An antibody Fv against the sporulation protein YabP

The surface covered by this antibody lies across several β-strands of YabP, a sporulation protein from Eubacteriales, and the loops adjoining them. It mixes hydrophobic side chains, charged groups and exposed backbone. All structures and effects described here come from computational prediction, and none has been confirmed by experiment.

Target sequence: MPQDKLNQMISHHLILQNREKLSVSGVEDVENFDDREIVIVTSHGKLTVTGSGLHMGRLSLDEGELAIEGIVDTLEYSADHDRRGFLSRLFG

Starting Fv: VH: QVHLVQSGSELKKPGASVKVSCKASGYAFRFMQIKWVRQAPGQGLEWMGWIFARNGKPAYAQGFTGRFVFSLDTSVDTAFLEISSLKTEDTGIYYCATKEITPLSPGEFEFDDGKVWGRGTLVTVSS VL: QSVLTQPPSASGTPGQSVNISCSGSSSNIGRNSVYWYQQLPGTAPKLLIYRNDERPSGVPDRFSGSKSDTSASLAISGLRSEDEADYYCATYDNDTREDLFGGGTKLTVL

Modelled complex:
Amino acid sequence: MPQDKLNQMISHHLILQNREKLSVSGVEDVENFDDREIVIVTSHGKLTVTGSGLHMGRLSLDEGELAIEGIVDTLEYSADHDRRGFLSRLFG
Amino acid sequence: QVHLVQSGSELKKPGASVKVSCKASGYAFRFMQIKWVRQAPGQGLEWMGWIFARNGKPAYAQGFTGRFVFSLDTSVDTAFLEISSLKTEDTGIYYCATKEITPLSPGEFEFDDGKVWGRGTLVTVSS
Amino acid sequence: QSVLTQPPSASGTPGQSVNISCSGSSSNIGRNSVYWYQQLPGTAPKLLIYRNDERPSGVPDRFSGSKSDTSASLAISGLRSEDEADYYCATYDNDTREDLFGGGTKLTVL
Repeated sequence: MPQDKLNQMISHHLILQNREKLSVSGVEDVENFDDREIVIVTSHGKLTVTGSGLHMGRLSLDEGELAIEGIVDTLEYSADHDRRGFLSRLFG
Repeated sequence: QVHLVQSGSELKKPGASVKVSCKASGYAFRFMQIKWVRQAPGQGLEWMGWIFARNGKPAYAQGFTGRFVFSLDTSVDTAFLEISSLKTEDTGIYYCATKEITPLSPGEFEFDDGKVWGRGTLVTVSS
Repeated sequence: QSVLTQPPSASGTPGQSVNISCSGSSSNIGRNSVYWYQQLPGTAPKLLIYRNDERPSGVPDRFSGSKSDTSASLAISGLRSEDEADYYCATYDNDTREDLFGGGTKLTVL
């Protein structure tokens, strides 16, 4: 495979500071959020963030960036990330 | 600025149904979590539950899992509370509320913990 | 059963300070941010304090919040007659997975 096709994927990073601030890049959409759970569609899969007192700060859809604050308990990528689930999540 | 505009007062008889609307104006309706709050006459505030606009999935507080239904019409950025089989004890003011969303630039939003409240809808149930 | 406990009433005279307490548990106040709402007669609740001690724009600094362990407090200094209202604390409870309001405190300014 040409290296440039792999490099065309939007990079995706998580930066978690003190389990209280989470910066997410490669954000394509937010499917759900409340004080306990935030579900994020990223360039590298669906990410579920769980915790306490969670809230979104800044969201930039153009830059694909999301700031989350609150106590983070878990970070989980979907185990069922396949074409069926991915396509159904594209509906807004 | 997000604003929530609620439908007008309702006078109903026991056994009827009522549908309260909560129209959002502003930005990013699909990111809103619309919470519903009841206040009976002379009583405190009581969370009823919420609905997330992105997927229309409701969550109901204990005690509100029966006759109360949250729904959406995303074509007009509106949330609804429907109460069926009305009882006199359903009399009260029903509020909708959500988090403040501030647009910074096209496609960029800031969410903060500031709550935005509708002015409330008085529902009176009497024979 | 998770409960946020507030005194049902509080009072003071103009110029005094008053504290309104909110007692909870490790599953709610102990883990989550506390919010305070002011409700003037006949109006919707208004956010007064968020994230335990922060004020929205337009809320005067004579309103302050604090939290310690499983309790929170709203302090109002320099009481004015327009502060006569109902005050509610609110938070989230992780065990029941529900939002909570305190029972409310009716503040009278004498």

Binder residues carry the prefix H: for the heavy chain or L: for the light chain, and residues without a prefix belong to the target. Numbering runs sequentially along each chain. Each candidate is made from, and compared with, the parent sequence, meaning the best design up to that point.

Variant H:F109D, in CDR-H3, shows a predicted loss in affinity. The phenylalanine makes a backbone-to-backbone hydrogen bond with L59, whereas the candidate yields no reliable pose. Aspartate has the same backbone groups, so the contacts offer no direct explanation, though the ring may help hold the loop in shape.

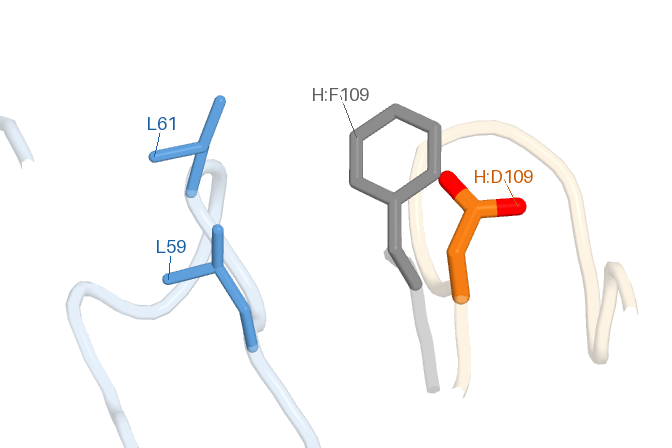
H:F109D laid onto the parent's pose near L59 and L61, with the old side chain gray, the new one orange and target residues blue. Throughout, dashed lines are the polar contacts of just the one model drawn; only those that persist from model to model count as bonds in the text.

H:F31W/H:G107N/H:F111W merits attention because it greatly improves predicted binding. In CDR-H1, H:W31 keeps L59 and L61 and also reaches V30. In CDR-H3, H:N107 retains the backbone bond to L61, rests against that residue and hydrogen-bonds to D62. H:W111 adds R58 to its contacts with F33, M56 and L59, while still pairing with the backbone of G57. Larger rings plausibly cover the hydrophobic patch more fully, but the credit cannot be divided among the three substitutions. This candidate becomes the parent sequence.

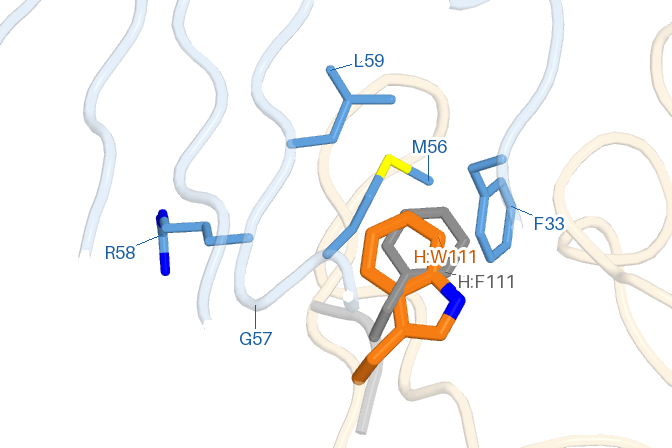
H:F111W beside F33, M56, G57, R58 and L59.

With H:E108G, modelled binding worsens. This CDR-H3 glutamate forms a salt bridge with R58 and lies against S60, whereas glycine only grazes L59 and S60. The lost charge pair is a likely cause, and glycine may also loosen the loop, since its neighbours H:N107 and H:E110 lose packing too.

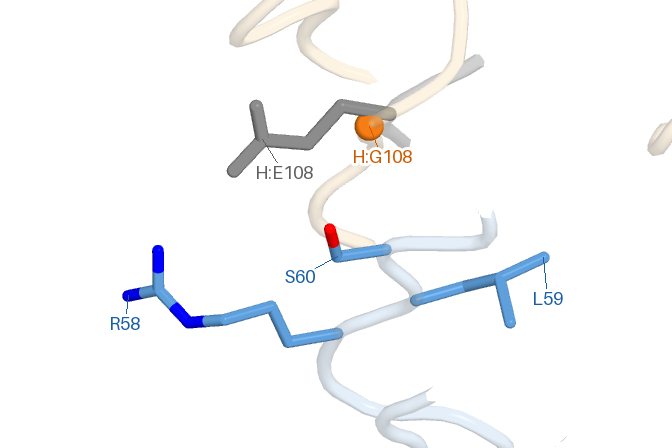
H:E108G beside R58, L59 and S60.

The predicted effect of L:Y92G is stronger binding. The CDR-L3 tyrosine sits against D35 and R36, and glycine leaves only a faint contact with R36. Meanwhile L:R31 gains a hydrogen bond to S52, and L:N32 one to the backbone of G53. In this pose, removing the ring may let CDR-L1 settle onto the target. The substitution is carried forward.

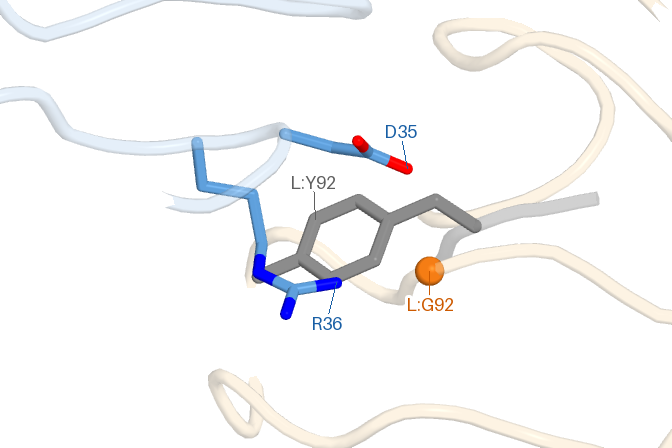
L:Y92G beside D35 and R36.

Swap in H:F52E and the Fv is predicted to be a weaker binder. The CDR-H2 phenylalanine covers E31, N32 and F33. Glutamate keeps N32 and accepts a hydrogen bond from the backbone of F33, but gives up the other packing. A negative charge probably sits poorly between an aromatic ring and acidic neighbours.

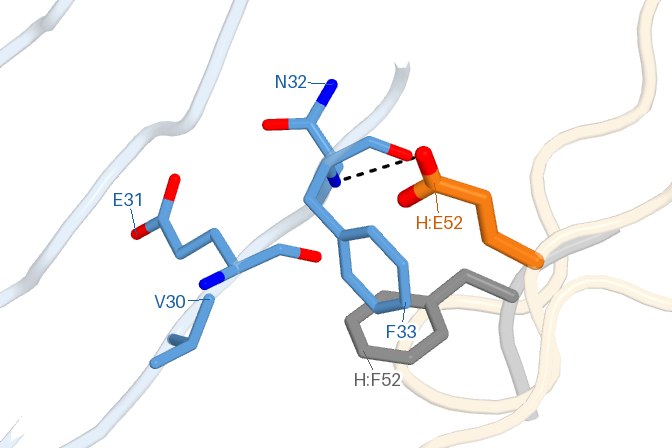
H:F52E beside V30, E31, N32 and F33.

Variant H:N107Y/L:N32L shows essentially no change in computed affinity. H:Y107 keeps the backbone bond to L61 and leans on D62 without hydrogen-bonding to it. In CDR-L1, L:L32 trades the bond to G53 for packing against R36 and S52. New packing may offset the lost polar contacts, or the two substitutions may cancel. The parent sequence is retained.

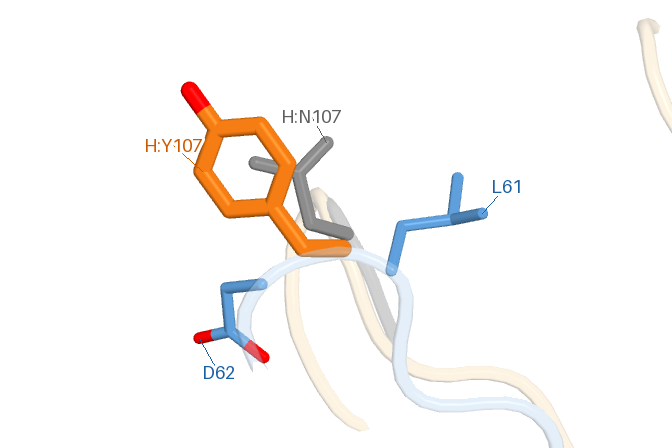
H:N107Y beside L61 and D62.

H:R54V/H:N107D merits attention because it severely impairs predicted binding. Valine at this CDR-H2 position cannot keep the salt bridge with D29 and merely brushes V30 and E31. H:D107 still bonds to the backbone of L61, but sets a negative charge beside D62. Either change could be costly on these acidic parts of the surface, and a new bridge from H:R30 to D29 does not make up for them.

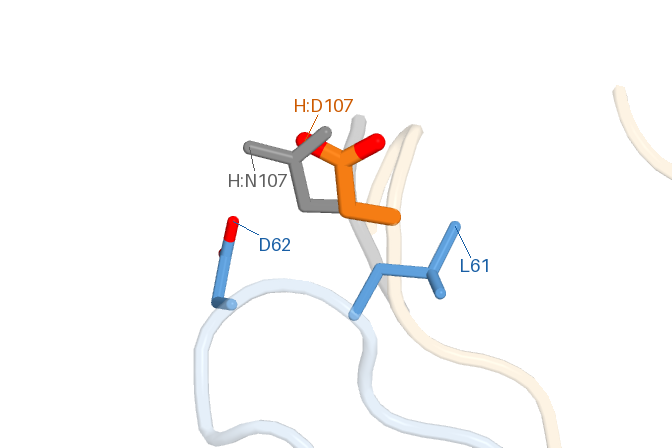
H:N107D beside L61 and D62.

With L:R97V, modelled binding worsens. The CDR-L3 arginine bridges to both D34 and E37, although it also lies against the like-charged R36. Valine hardly reaches R36 and makes neither bridge. The two attractions apparently outweigh the one repulsion.

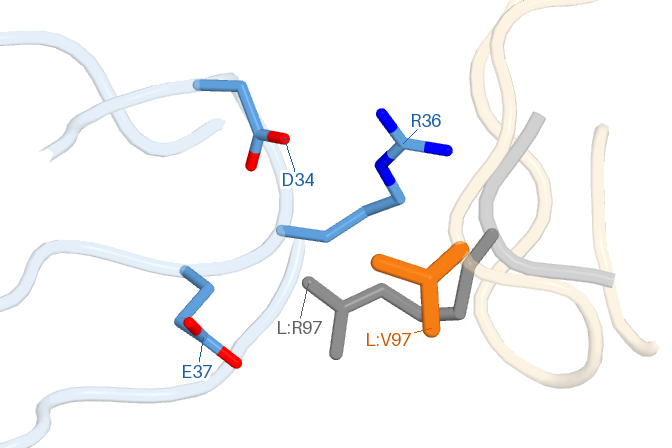
L:R97V beside D34, R36 and E37.

The expected effect of H:Q33Y/H:E110A/L:R51Q is much weaker binding. In CDR-H1, tyrosine replaces a hydrogen bond to the backbone of F33 with packing on that residue. H:A110, like the glutamate before it, only skims G57 and R58. In CDR-L2, L:Q51 loses the salt bridge with E69. Two polar contacts vanish together, so this candidate alone cannot locate the damage.

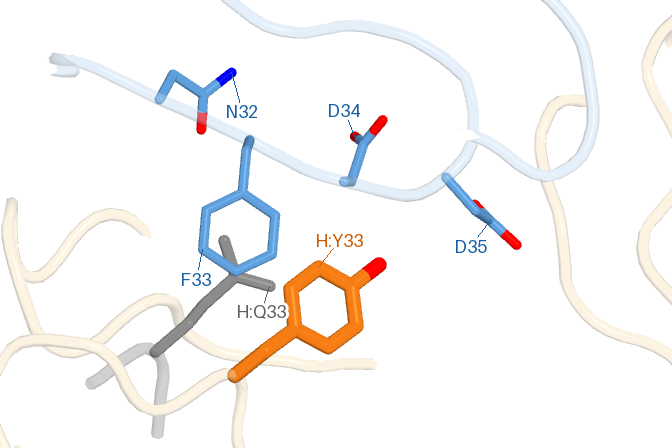
H:Q33Y beside N32, F33, D34 and D35.

Swap in L:R51T and the Fv is expected to bind much as the parent sequence does, so the parent stays. Threonine gives up the bridge with E69 and makes no consistent contact in its place. That bridge therefore seems dispensable, which shifts suspicion for the previous result toward the heavy-chain substitutions.

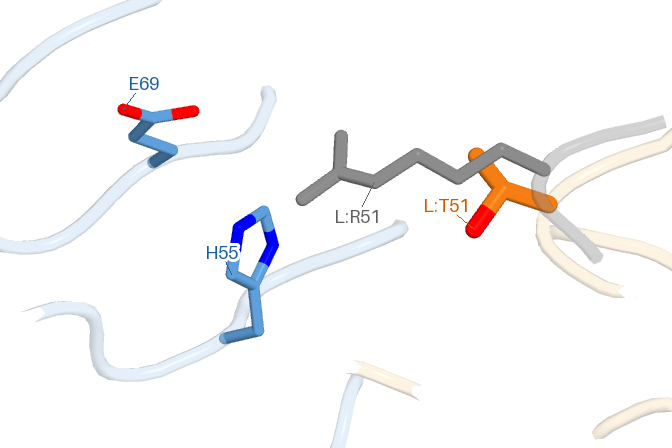
L:R51T with H55 and E69.

Variant H:R54Y/H:E110Y shows a large predicted loss in affinity. H:Y54 hydrogen-bonds to D29 and lies against D29 and E31, but carries no positive charge. H:Y110 comes to rest on G57, and the light chain loses its bridges to D34 and E69. As with valine, the missing charge at H:54 is a reasonable suspect, though neither candidate tests it alone.

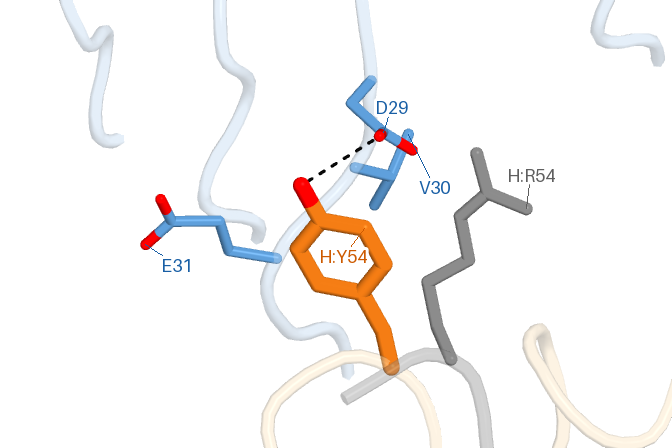
H:R54Y beside D29, V30 and E31.

H:W31F/H:N107G merits attention because it sharply reduces predicted binding. It undoes two of the three heavy-chain substitutions adopted earlier. H:F31 touches L61 but not V30 or L59, and H:G107 keeps only its backbone bond to L61. Since H:W111 is still present, at least one of the two reverted residues appears to matter considerably.

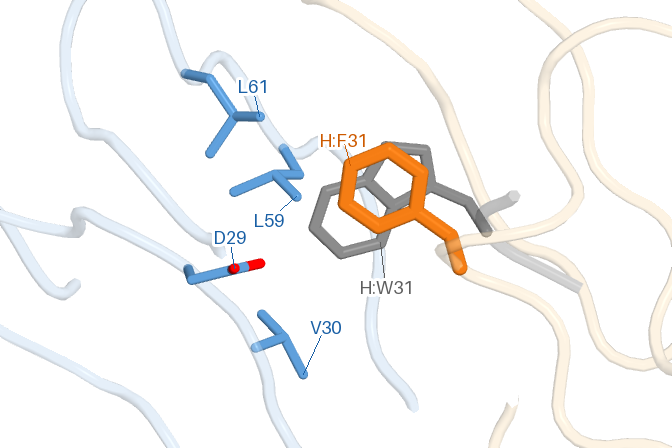
H:W31F beside D29, V30, L59 and L61.

With H:F52L/L:G92Y, modelled binding improves. The pose shifts, and H:L52 covers N32 and F33 while H:R54 picks up packing on E31 and a bond to the backbone of V30. H:W31 exchanges L61 for F33. The restored L:Y92 now lies on D35, S52 and G53, hydrogen-bonding to D35 and the G53 backbone. Because removing this tyrosine helped earlier, its value probably depends on the pose, which the smaller leucine may alter. Both substitutions enter the parent sequence.

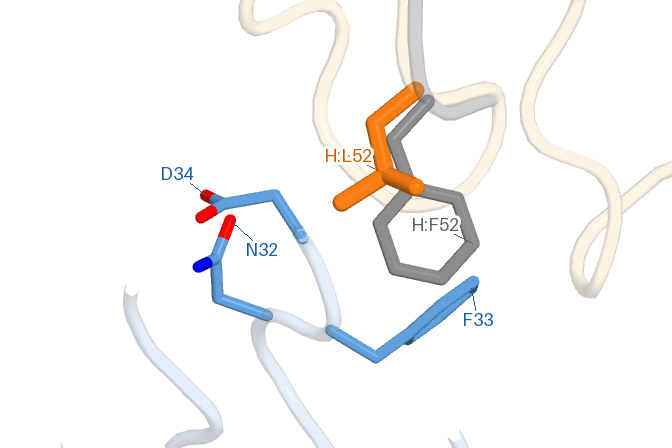
H:F52L beside N32, F33 and D34, with the earlier binder laid onto the new pose.

The predicted effect of H:W111E is far weaker binding. Tryptophan spans M56, G57, R58 and L59. Glutamate keeps the backbone bond to G57, but the pose moves, leaving it against F33, H55 and M56 with new hydrogen bonds to the last two. These apparently cannot repay the loss of a broad ring and the placing of a charge on a hydrophobic patch.

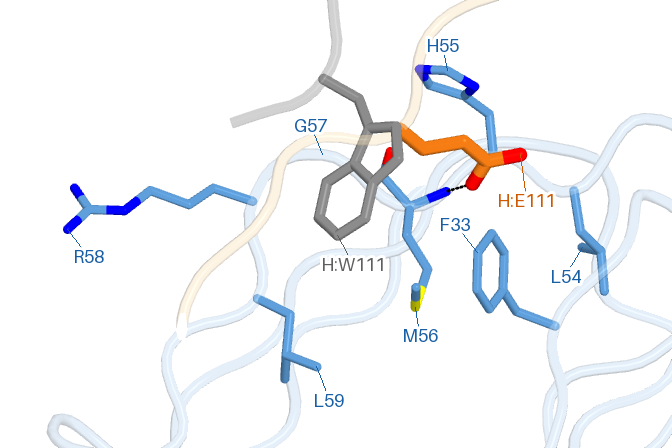
H:W111E beside F33 and the stretch from L54 to L59.

Swap in H:R54K and the Fv is expected to bind about as well as the parent sequence, which is kept. Lysine preserves the bridge with D29 and the packing on F33, while dropping the contacts with V30 and E31. This suggests that the positive charge matters more than arginine's particular shape.

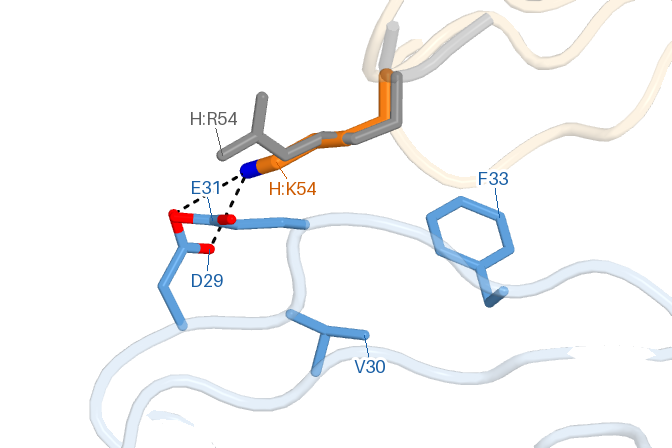
H:R54K beside D29, V30, E31 and F33.

Variant H:E110T shows no appreciable change in computed affinity and is not adopted. Both side chains rest against R58 without a salt bridge. A negative charge seems unnecessary here, in contrast to the apparent role of H:E108.

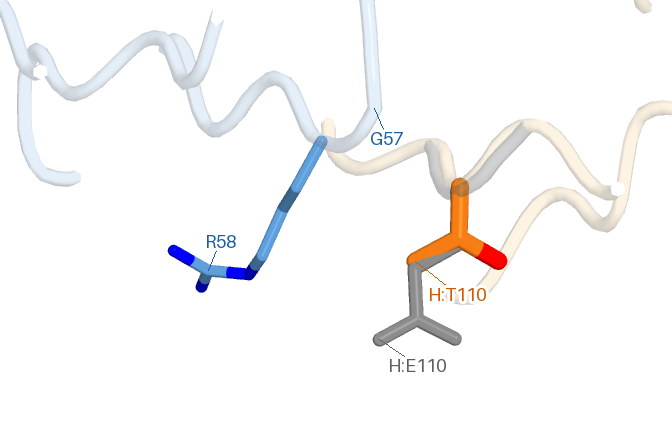
H:E110T beside G57 and R58.

H:R54E/H:S105Q/H:F109K merits attention because it greatly impairs predicted binding. In the parent, H:R54 bridges to D29, H:S105 in CDR-H3 grazes D62, and H:F109 pairs with the backbone of L59. The candidate has no dependable pose, so its contacts cannot be read. Repulsion from D29 and a second charged replacement of H:F109 are both plausible causes.

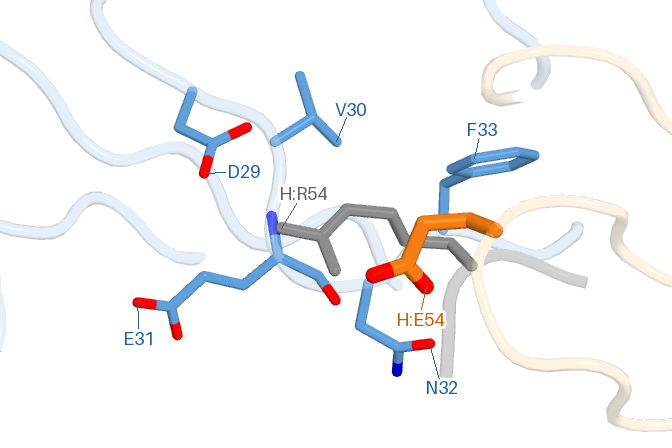
H:R54E with D29, V30, E31, N32 and F33.

The best design overall is the parent sequence established by H:F52L/L:G92Y. It differs from the start by H:F31W/H:F52L/H:G107N/H:F111W, with the light chain back to its original sequence. It is predicted to bind far better than the starting Fv, and its interface is modelled with confidence.

Final Fv: VH: QVHLVQSGSELKKPGASVKVSCKASGYAFRWMQIKWVRQAPGQGLEWMGWILARNGKPAYAQGFTGRFVFSLDTSVDTAFLEISSLKTEDTGIYYCATKEITPLSPNEFEWDDGKVWGRGTLVTVSS VL: QSVLTQPPSASGTPGQSVNISCSGSSSNIGRNSVYWYQQLPGTAPKLLIYRNDERPSGVPDRFSGSKSDTSASLAISGLRSEDEADYYCATYDNDTREDLFGGGTKLTVL

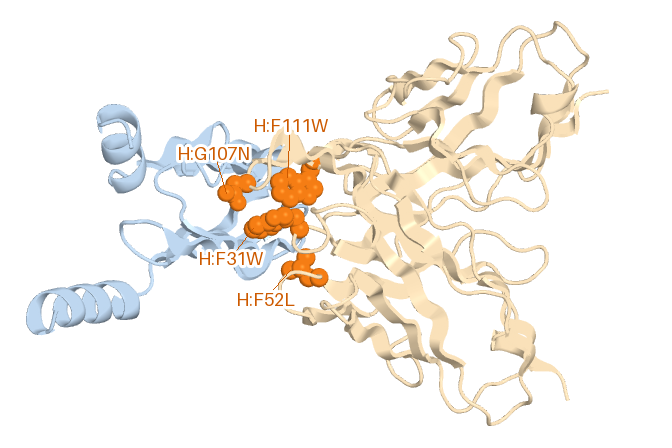
The final complex, with YabP pale blue, the Fv pale orange and the side chains that differ from the start as orange spheres.

The predictions favor a binder whose CDR-H3 pairs with the target backbone at G57, L59 and L61, through H:111, H:109 and H:107. Around this pairing, the hydrophobic surface of V30, F33, M56 and L59 suits tryptophans at H:31 and H:111, with a nonpolar residue at H:52 and phenylalanine kept at H:109. The polar rim calls for arginine or lysine at H:54 facing D29, glutamate at H:108 facing R58, and an uncharged side chain such as asparagine at H:107 beside D62. Arginine is also favored at L:97, where it bridges to D34 and E37 in one pose and to D73 in the final one.

Threonine is tolerated at H:110 and L:51, and the preference at L:92 appears to follow the pose, with tyrosine in the final design. The predictions argue against acidic side chains at H:52, H:109 and H:111, and against stripping the charge from H:108 or L:97. On less direct evidence, they also discourage removing the positive charge that faces D29 or placing a negative one beside D62.